# Reading a Designed Interface, One Mutation at a Time

The target is the antitoxin SocA-like Panacea domain-containing protein from Thermoanaerobacterales, and the binder is a minibinder of 79 residues.

Target sequence: MSDTLKEYANIIELLNIAGEIDGRKKIQKIVYILKNLGVNFVENFYFHYYGPYSDTLTIELEELKMMNIIEEEKNDNGLFPKYKYKLKKEIDIQHNLDKYKDLIEELNNQKSRFLELVSTIIYFEHEGYPRDKIVNKIKIVKSDKNYTDEEIDSAFNFLKVIHDEYGFDTI

Starting binder sequence: SAEKLKLTDDEIREQIIKRAPFPFTDEEIDDMVKLYNQIVRLIDAGYLPEVEKSYKSPADLVDDIIEDKLDELHDEEDN

Predicted structure:
Amino acid sequence: MSDTLKEYANIIELLNIAGEIDGRKKIQKIVYILKNLGVNFVENFYFHYYGPYSDTLTIELEELKMMNIIEEEKNDNGLFPKYKYKLKKEIDIQHNLDKYKDLIEELNNQKSRFLELVSTIIYFEHEGYPRDKIVNKIKIVKSDKNYTDEEIDSAFNFLKVIHDEYGFDTI
Amino acid sequence: SAEKLKLTDDEIREQIIKRAPFPFTDEEIDDMVKLYNQIVRLIDAGYLPEVEKSYKSPADLVDDIIEDKLDELHDEEDN
């Protein structure tokens, strides 16, 4: 493996597993969720209006594009252009994410709306808020999304399932 | 504070139309204007302390709002 690519290894392996990830914000949410499961992503996240966000990850993705390792493909087959990230070639760089393969595929199949909600819950859990306070904060900071109580319950249940299955110690 | 981001609703609408990758409906543009104003209010209220540093101009915020709207439309298409 090239020493040049070692700092991108988790991102490259993520894209190998996912195949393609639709949109710049979705990859941010997936990486944030995996980081909070204990995957060693070094990128720092802060709270943005659309959820946790990392400037470092955005820079790294642009660097990988300039290195011709990944592409941001424009697909005009719908009503409006779609952008997606994918590797230009499959790269066998590492196998550190094998135990998360089913989770990565499931996260990539979820709507961005749902991943934003999950990521927001994780963020406020890290801030130390109990569930009832987190629900209230979602309704304040995400009022434009009009998340239903059912959607919020589903996101908490999803987090419980992945916590139980993967057994991570810190969120 | 969000002073550098403060615009009238008509100014926000103009920025959205100018920067859009395709013609949004009036309802979609109205939703984005409401979101713009909500973000400005959240910054002023201290809910988004790191976001203030991210935006140098209204155009930066409009670009992010447009991308967020595209994500929402992609989700609806795939349901």
């Amino acid at each position: 493996m090239s020493d040049t690519l070692k700092e991108y290894a988790n991102i490259i392996e993520l894209l190998n597993i996912a195949g393609e990830i639709d949109g710049r914000k979705k990859i941010q949410k997936i990486v944030y969720i995996l980081k909070n499961l204990g995957v060693n992503f070094v990128e720092n996240f802060y709270f943005h209006y659309y959820g946790p966000y990392s400037d470092t990850l955005t820079i790294e993705l642009e660097e990988l594009k300039m290195m011709n390792i990944i592409e941001e493909e424009k697909n005009d087959n719908g009503l409006f252009p779609k952008y997606k990230y994918k590797l230009k070639k499959e790269i066998d760089i590492q196998h550190n994410l094998d135990k998360y393969k089913d989770l990565i595929e499931e996260l990539n199949n979820q709507k961005s709306r749902f991943l934003e909600l999950v990521s927001t819950i994780i963020y406020f859990e890290h801030e130390g808020y109990p569930r009832d306070k987190i629900v209230n904060k979602i309704k304040i900071v995400k009022s434009d999304k009009n998340y239903t109580d059912e959607e919020i319950d589903s996101a908490f249940n999803f987090l419980k399932v992945i916590h139980d299955e993967y057994g991570f110690d810190t969120i | 504070s969000a002073e550098k981001l403060k615009l009238t609703d008509d100014e926000i609408r103009e920025q959205i139309i100018k920067r859009a990758p395709f013609p949004f409906t009036d309802e979609e543009i109205d939703d984005m204007v409401k979101l713009y104003n909500q973000i400005v209010r959240l910054i002023d209220a201290g809910y988004l302390p790191e976001v203030e540093k991210s935006y140098k101009s209204p155009a930066d915020l409009v670009d992010d709002i447009i991308e967020d709207k595209l994500d929402e439309l992609h989700d609806e298409e795939d349901n």

All structures and binding effects here are computed estimates, not measurements, and only experiments could confirm them.

## 1. Q38→N + V51→L + Y55→T

What happens if the binder's helix 2 takes Q38→N while the following loop takes V51→L and Y55→T? Computed binding stays about level, so the starting design remains the best design so far. Q38 had hydrogen-bonded to the target's S143, and N38 only grazes S143 and D144. L51 still touches H48, but T55 loses Y55's contact and hydrogen bond there. Asparagine is shorter than glutamine, which may explain its weaker reach.

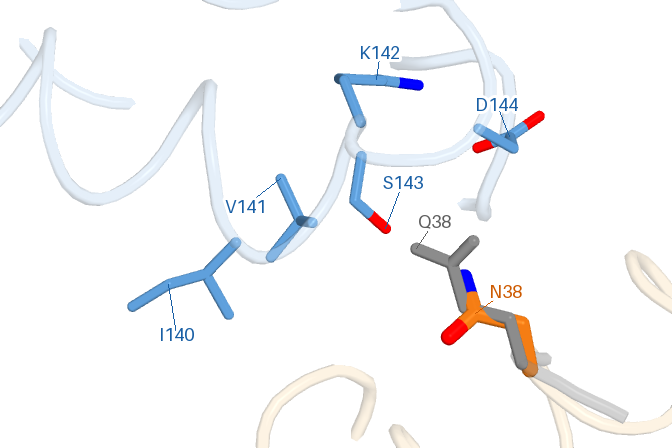
Q38→N beside target residues V141, S143 and D144, with the old side chain gray, the new one orange and the target blue. Only one of the repeated predictions is pictured each time, with dashes for its possible hydrogen bonds; the description keeps to bonds found in a majority of the models.

## 2. L42→K

What does a lysine do in place of a leucine in the middle of helix 2, with L42→K? It is predicted to strengthen binding, and this becomes the best design so far. L42 rested against the target's V141. K42 hydrogen-bonds to Y49, S143 and the backbone of V141, although Q38 loses its bond to S143. The likely reason is polarity: lysine can form hydrogen bonds that leucine's side chain cannot.

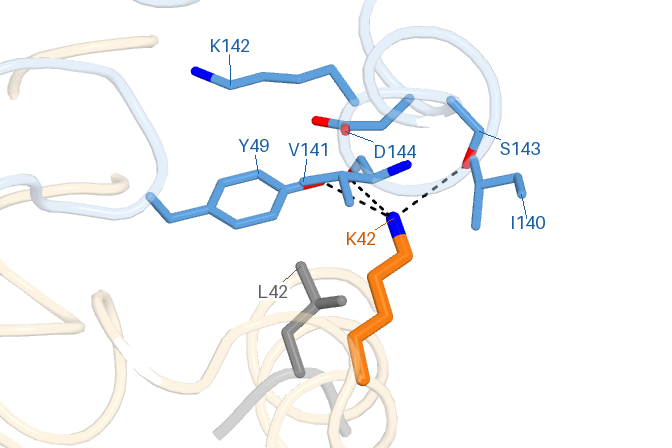
L42→K with target residues Y49, V141 and S143.

## 3. D64→T + D75→W

Can two aspartates on helix 3 give way to an uncharged residue and a large aromatic one, D64→T and D75→W? Computed binding goes down sharply, and the mutations are not kept. D64 had paired with the target's K25 and bonded to the backbone of Y49 and Y50, while D75 bonded to the backbone of S112 and R113. The model finds no reliable placement for the new design, so its contacts cannot be compared, nor the two mutations separated.

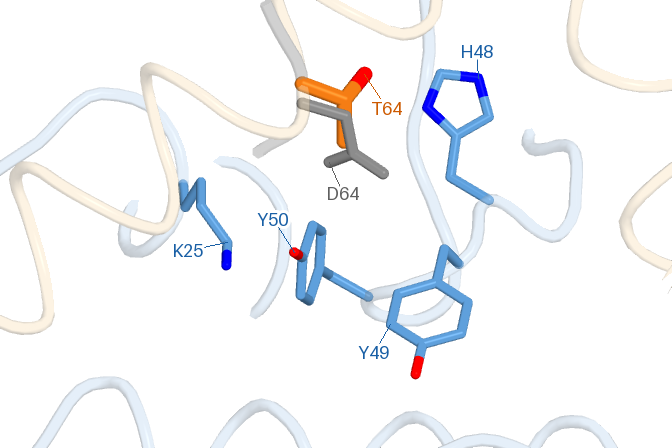
D64→T with target residues K25, H48, Y49 and Y50.

## 4. Q38→L + D68→N + H74→N

How does the best design so far respond to Q38→L on helix 2 together with D68→N and H74→N on helix 3? The trio is predicted to boost binding and is carried forward. L38 makes only slight contact with the target's D144, and N74 touches F80 and K82 less than H74 did. N68 trades a salt bridge with K145 for a hydrogen bond. It also removes a negative charge from near E116, which may help, but no single mutation can claim the gain.

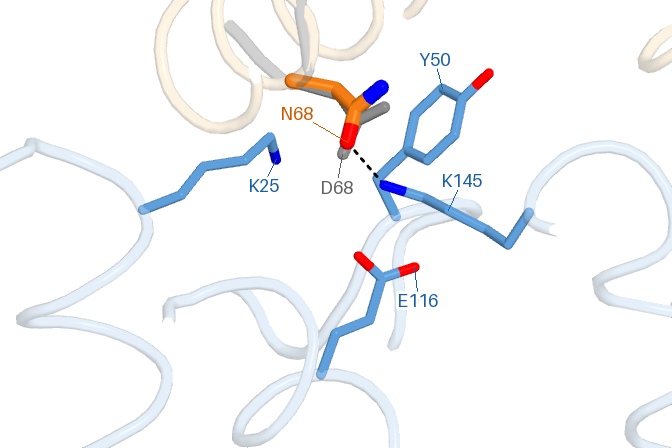
D68→N with target residues K25, Y50, E116 and K145.

## 5. L70→V + D71→N

What if two neighbors on helix 3 change at once, one trimmed and one neutralized, by L70→V and D71→N? This design is predicted to weaken binding greatly, so the previous one stands. V70 loses L70's contact with the target's F80 and keeps only a light touch on P81. N71 gives up a salt bridge with K29 and a hydrogen bond to S112. Losing the negative charge beside lysines plausibly hurts, though the smaller V70 may share the blame.

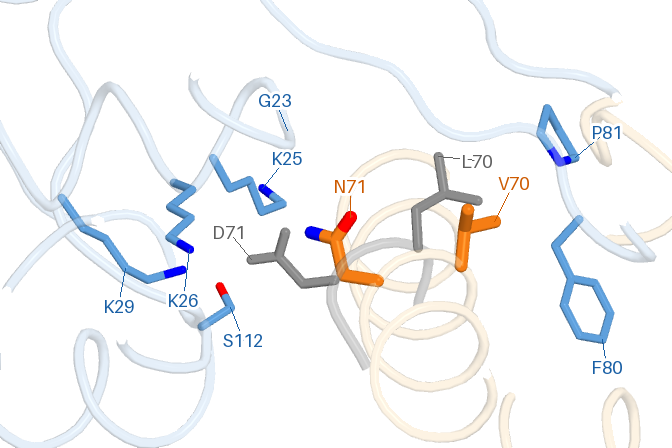
L70→V and D71→N with target residues K25, K29, F80, P81 and S112.

## 6. D64→N + L73→Y

Is shape enough at position 64 of helix 3, or does charge matter, when D64→N arrives with L73→Y? Computed binding goes down, and D64 and L73 stay. N64 still touches the target's H48 and Y50 and bonds to the backbone of Y49 and Y50, but the salt bridge with K25 is gone. Y73 still meets F80. The missing charge pair may contribute, but the tyrosine was not tested separately.

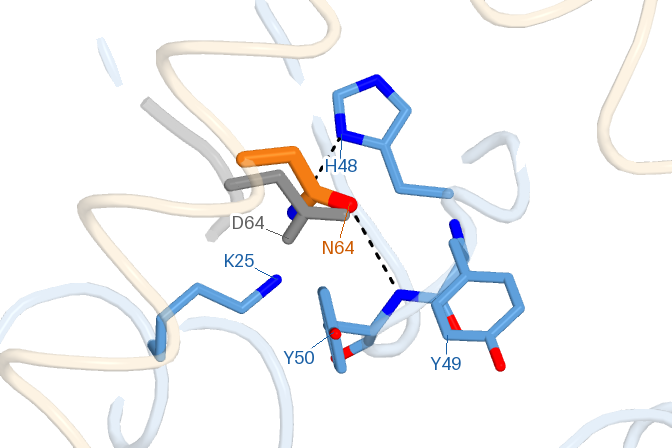
D64→N with target residues K25, H48, Y49 and Y50.

## 7. E50→R

Could the loop after helix 2 carry a positive charge instead of a negative one, with E50→R? The mutation is predicted to diminish binding severely and is dropped. E50 lies against the target's Y123 and F124, whereas the model gives no trustworthy placement with R50. One possible reason is charge: the target has lysines K133 and K137 in this neighborhood, and arginine would be repelled by them.

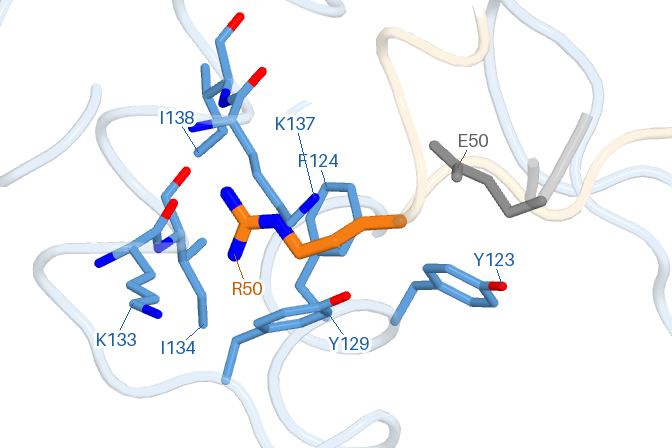
E50→R laid onto the earlier design's pose, with target residues Y123, F124, K133 and K137.

## 8. K56→E

And what of the opposite swap further along that loop, K56→E? Computed binding falls steeply, so K56 is retained. This lysine forms a salt bridge with the target's D55. With E56, the model again reaches no dependable pose. Placing one acid opposite another probably turns attraction into repulsion, and since this is the only mutation, the predicted loss belongs to it.

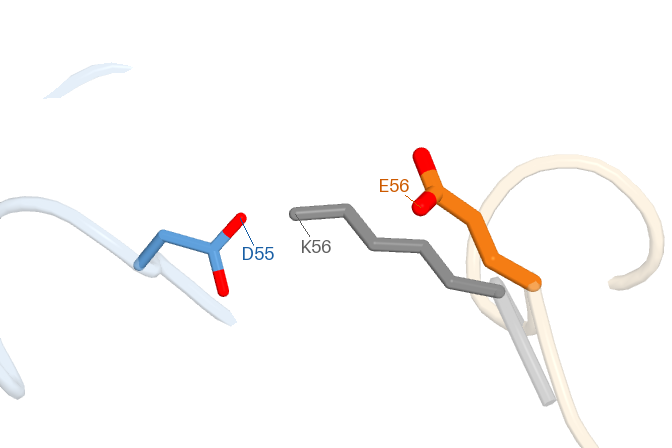
K56→E laid onto the earlier design's pose, with target residue D55.

## 9. I65→A

Does a bulky side chain at position 65 of helix 3 matter, or will I65→A do? The smaller residue is predicted to weaken binding, and I65 remains. Oddly, A65 touches the target's Y50 more than I65 did. The losses appear next door: D64 no longer bonds to the backbone of Y49 and Y50, nor S54 to that of F47. Perhaps the lost bulk lets neighboring residues shift.

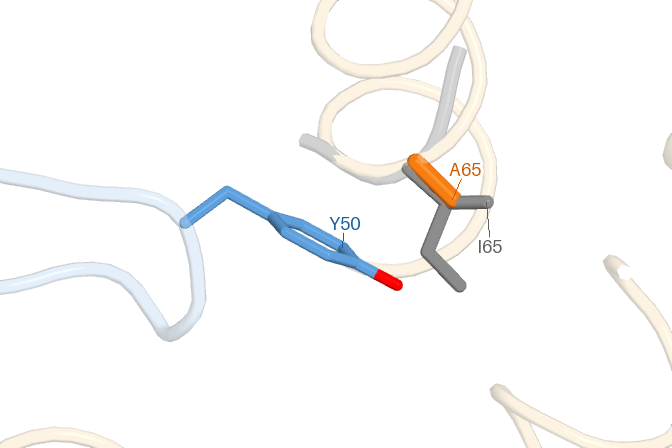
I65→A with target residue Y50.

## 10. V51→P + D75→N

What follows when the loop gains a proline and helix 3 loses a charge, through V51→P and D75→N? Predicted binding drops, and the best design so far is unchanged. P51 loses V51's contacts with the target's H48 and Y49. N75 still touches K111 but no longer bonds to the backbone of S112 and R113. Both sites lose contacts, so either mutation, or both, could be responsible.

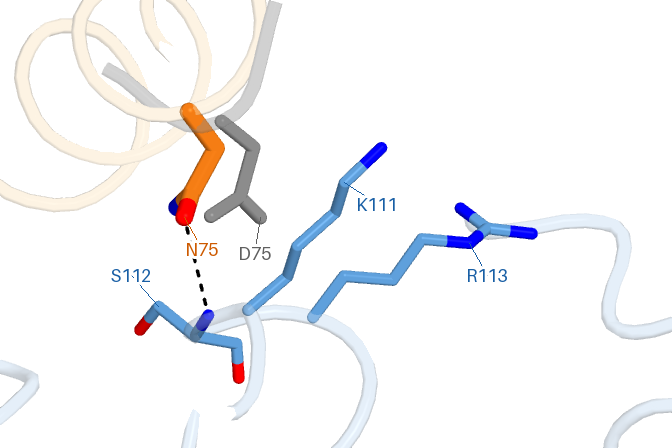
D75→N with target residues K111, S112 and R113.

## 11. K42→I

Position 42 took a lysine earlier; would a branched, greasy residue serve as well, with K42→I? It is predicted to weaken binding, so K42 stays. I42 rests against the target's Y49 and V141, but the hydrogen bonds to Y49, S143 and the backbone of I140 and V141 disappear. As with the original leucine, the side chain can offer contact but no hydrogen bond, which probably accounts for the loss.

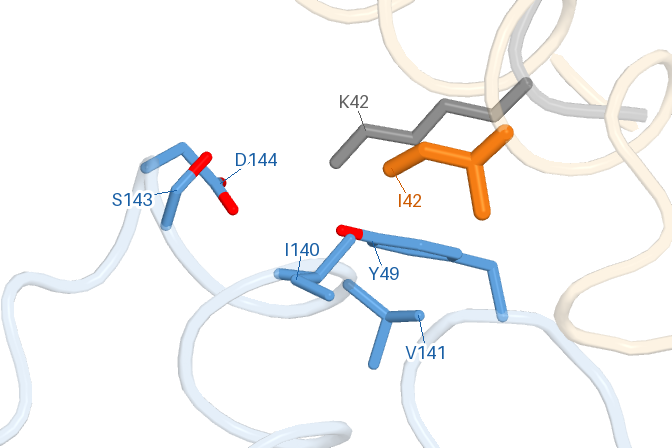
K42→I with target residues Y49, I140, V141 and S143.

## 12. K4→Y + V40→I

Can mutations away from the target matter, such as K4→Y in the loop near the start of the binder and V40→I on helix 2? Computed binding goes up, and both mutations enter the best design so far. Neither position has a lasting contact with the target before or after, and the one noted change is a loss, I39's contact with Y50. The contacts therefore do not explain the gain.

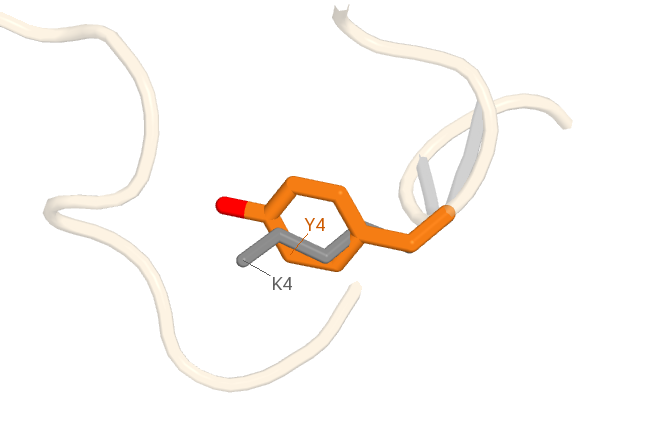
K4→Y, with no target residue close enough to be drawn.

## 13. S54→G + D64→F + N68→E

What if the loop loses a hydroxyl with S54→G while helix 3 takes D64→F and N68→E? The combination is predicted to diminish binding drastically, and it is set aside. G54 loses the hydrogen bonds to the target's F47 and H48. F64 still touches H48 and Y50 but cannot pair with K25. E68 gains salt bridges with K25 and K145, yet sits near E116. Lost polar bonds may outweigh the new ones, though the three effects are entangled.

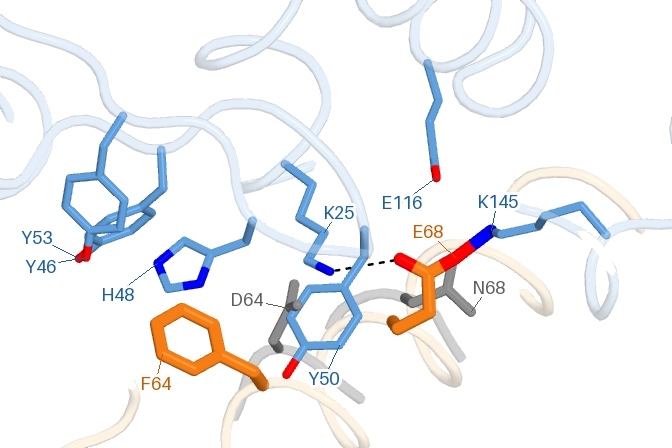
D64→F and N68→E with target residues K25, H48, Y50, E116 and K145.

## 14. K56→E + N68→E + D71→N

How does the interface take three charge changes together, K56→E in the loop with N68→E and D71→N on helix 3? Computed binding goes down by a wide margin, leaving the best design so far in place. E56 has no lasting contact where K56 paired with the target's D55. E68 gains salt bridges with K25 and K145 but again nears E116, while N71 loses its links to K29 and S112. The K56→E mutation was harmful alone, so it probably contributes here.

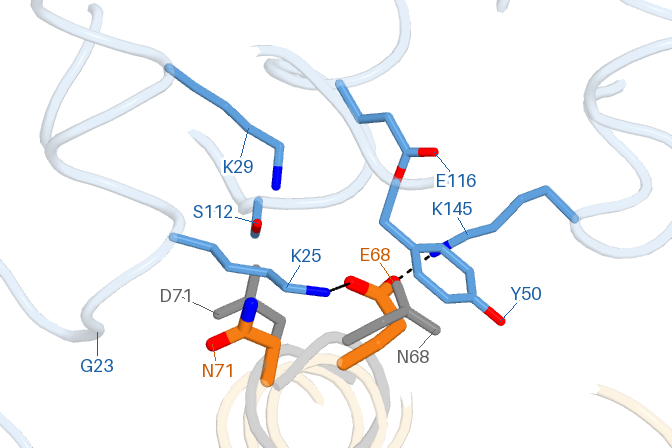
N68→E and D71→N with target residues K25, K29, S112, E116 and K145.

## 15. D60→E

Does one extra carbon matter near the start of helix 3, with D60→E? Predicted binding hardly moves, and D60 is kept. D60 has no lasting contact with the target, while the longer E60 comes near D55, another acid. That proximity is unfavorable in principle, but probably too minor to shift the prediction.

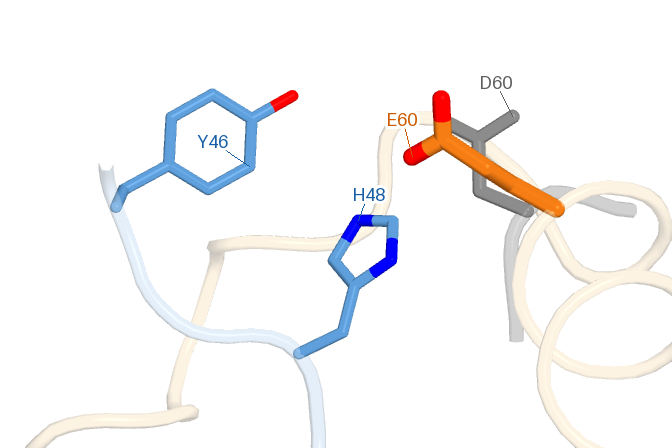
D60→E with target residues Y46 and H48.

## 16. F22→N + N68→A

What becomes of an aromatic loop residue and a polar helix 3 residue under F22→N and N68→A? The pair is predicted to weaken binding and goes no further. N22 still meets the target's F80 and P81 but loses L79. A68 touches K25 and Y50 without the hydrogen bond to K145. Asparagine is a poorer match than phenylalanine for a greasy patch, a plausible factor that this pairing cannot isolate.

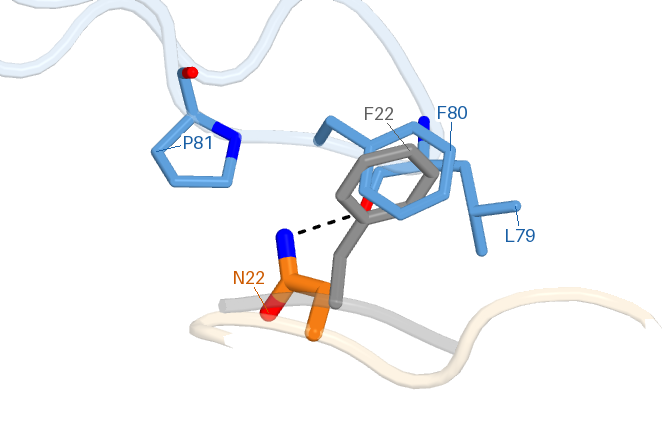
F22→N with target residues L79, F80 and P81.

## 17. Y55→L + E67→D + E77→Q

Can three contact residues each take a close relative, with Y55→L in the loop, E67→D on helix 3 and E77→Q beyond it? Computed binding drops heavily, and all three revert. L55 loses the hydrogen bond to the target's Y49 backbone, D67 loses the salt bridge with R24, and Q77 exchanges its salt bridge with K82 for a hydrogen bond to N77. Weaker charge pairing may be part of the cause, but the shares are unknown.

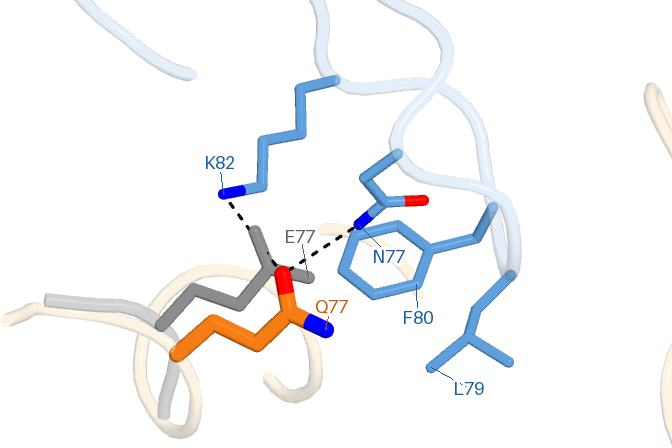
E77→Q with target residues N77, F80 and K82.

## 18. L61→M

Would a more flexible greasy residue on helix 3 change anything, with L61→M? Binding is predicted to stay much the same, so L61 remains. Neither side chain has a lasting contact with the target. Nearby, S54 gains contact with H48 while E50 loses F124. With no direct role at the interface, a small effect is unsurprising.

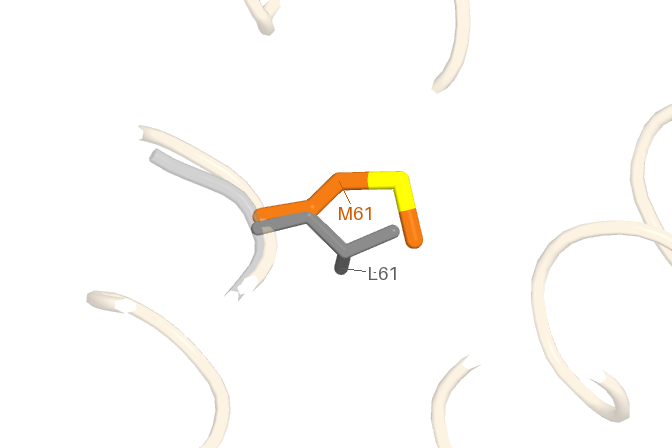
L61→M, with no target residue close enough to be drawn.

## The overall best design

The best design overall carries K4→Y + Q38→L + V40→I + L42→K + D68→N + H74→N, and is predicted to bind far more strongly than the starting design.

Final binder sequence: SAEYLKLTDDEIREQIIKRAPFPFTDEEIDDMVKLYNLIIRKIDAGYLPEVEKSYKSPADLVDDIIENKLDELNDEEDN

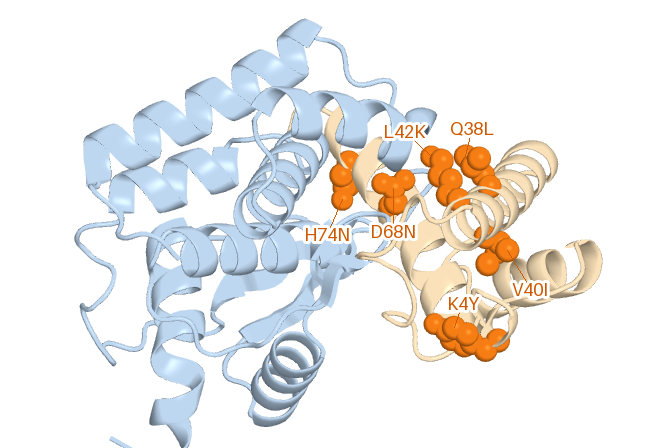
The whole final complex, with the target pale blue, the binder pale orange and the side chains that differ from the start shown as orange spheres.

## What this target wants from a binder

The predictions favor a long, hydrogen-bonding side chain at position 42: lysine outdoes both leucine and isoleucine there, each compared by a single mutation. They also favor a positive charge at 56, facing the target's D55, and keeping E50 and I65.

Helix 3 appears to want acids at 64, 67, 71 and 75, near the target's K25, R24, K29 and the S112–R113 stretch. Every design replacing one is predicted to be weaker, but always with other mutations present. At 68, asparagine looks preferable to glutamate or alanine, with the same caution.

Greasy side chains at 22, 70 and 73 suit the target's F80 and P81, though their replacements were never tested alone. Positions 60 and 61 tolerate the similar residues tried. The gains involving 4, 38, 40 and 74 came in groups, so their separate value is unknown.

What to avoid, on these predictions, is an acid facing D55, the loss of acids beside the target's basic residues, and a purely greasy residue at 42.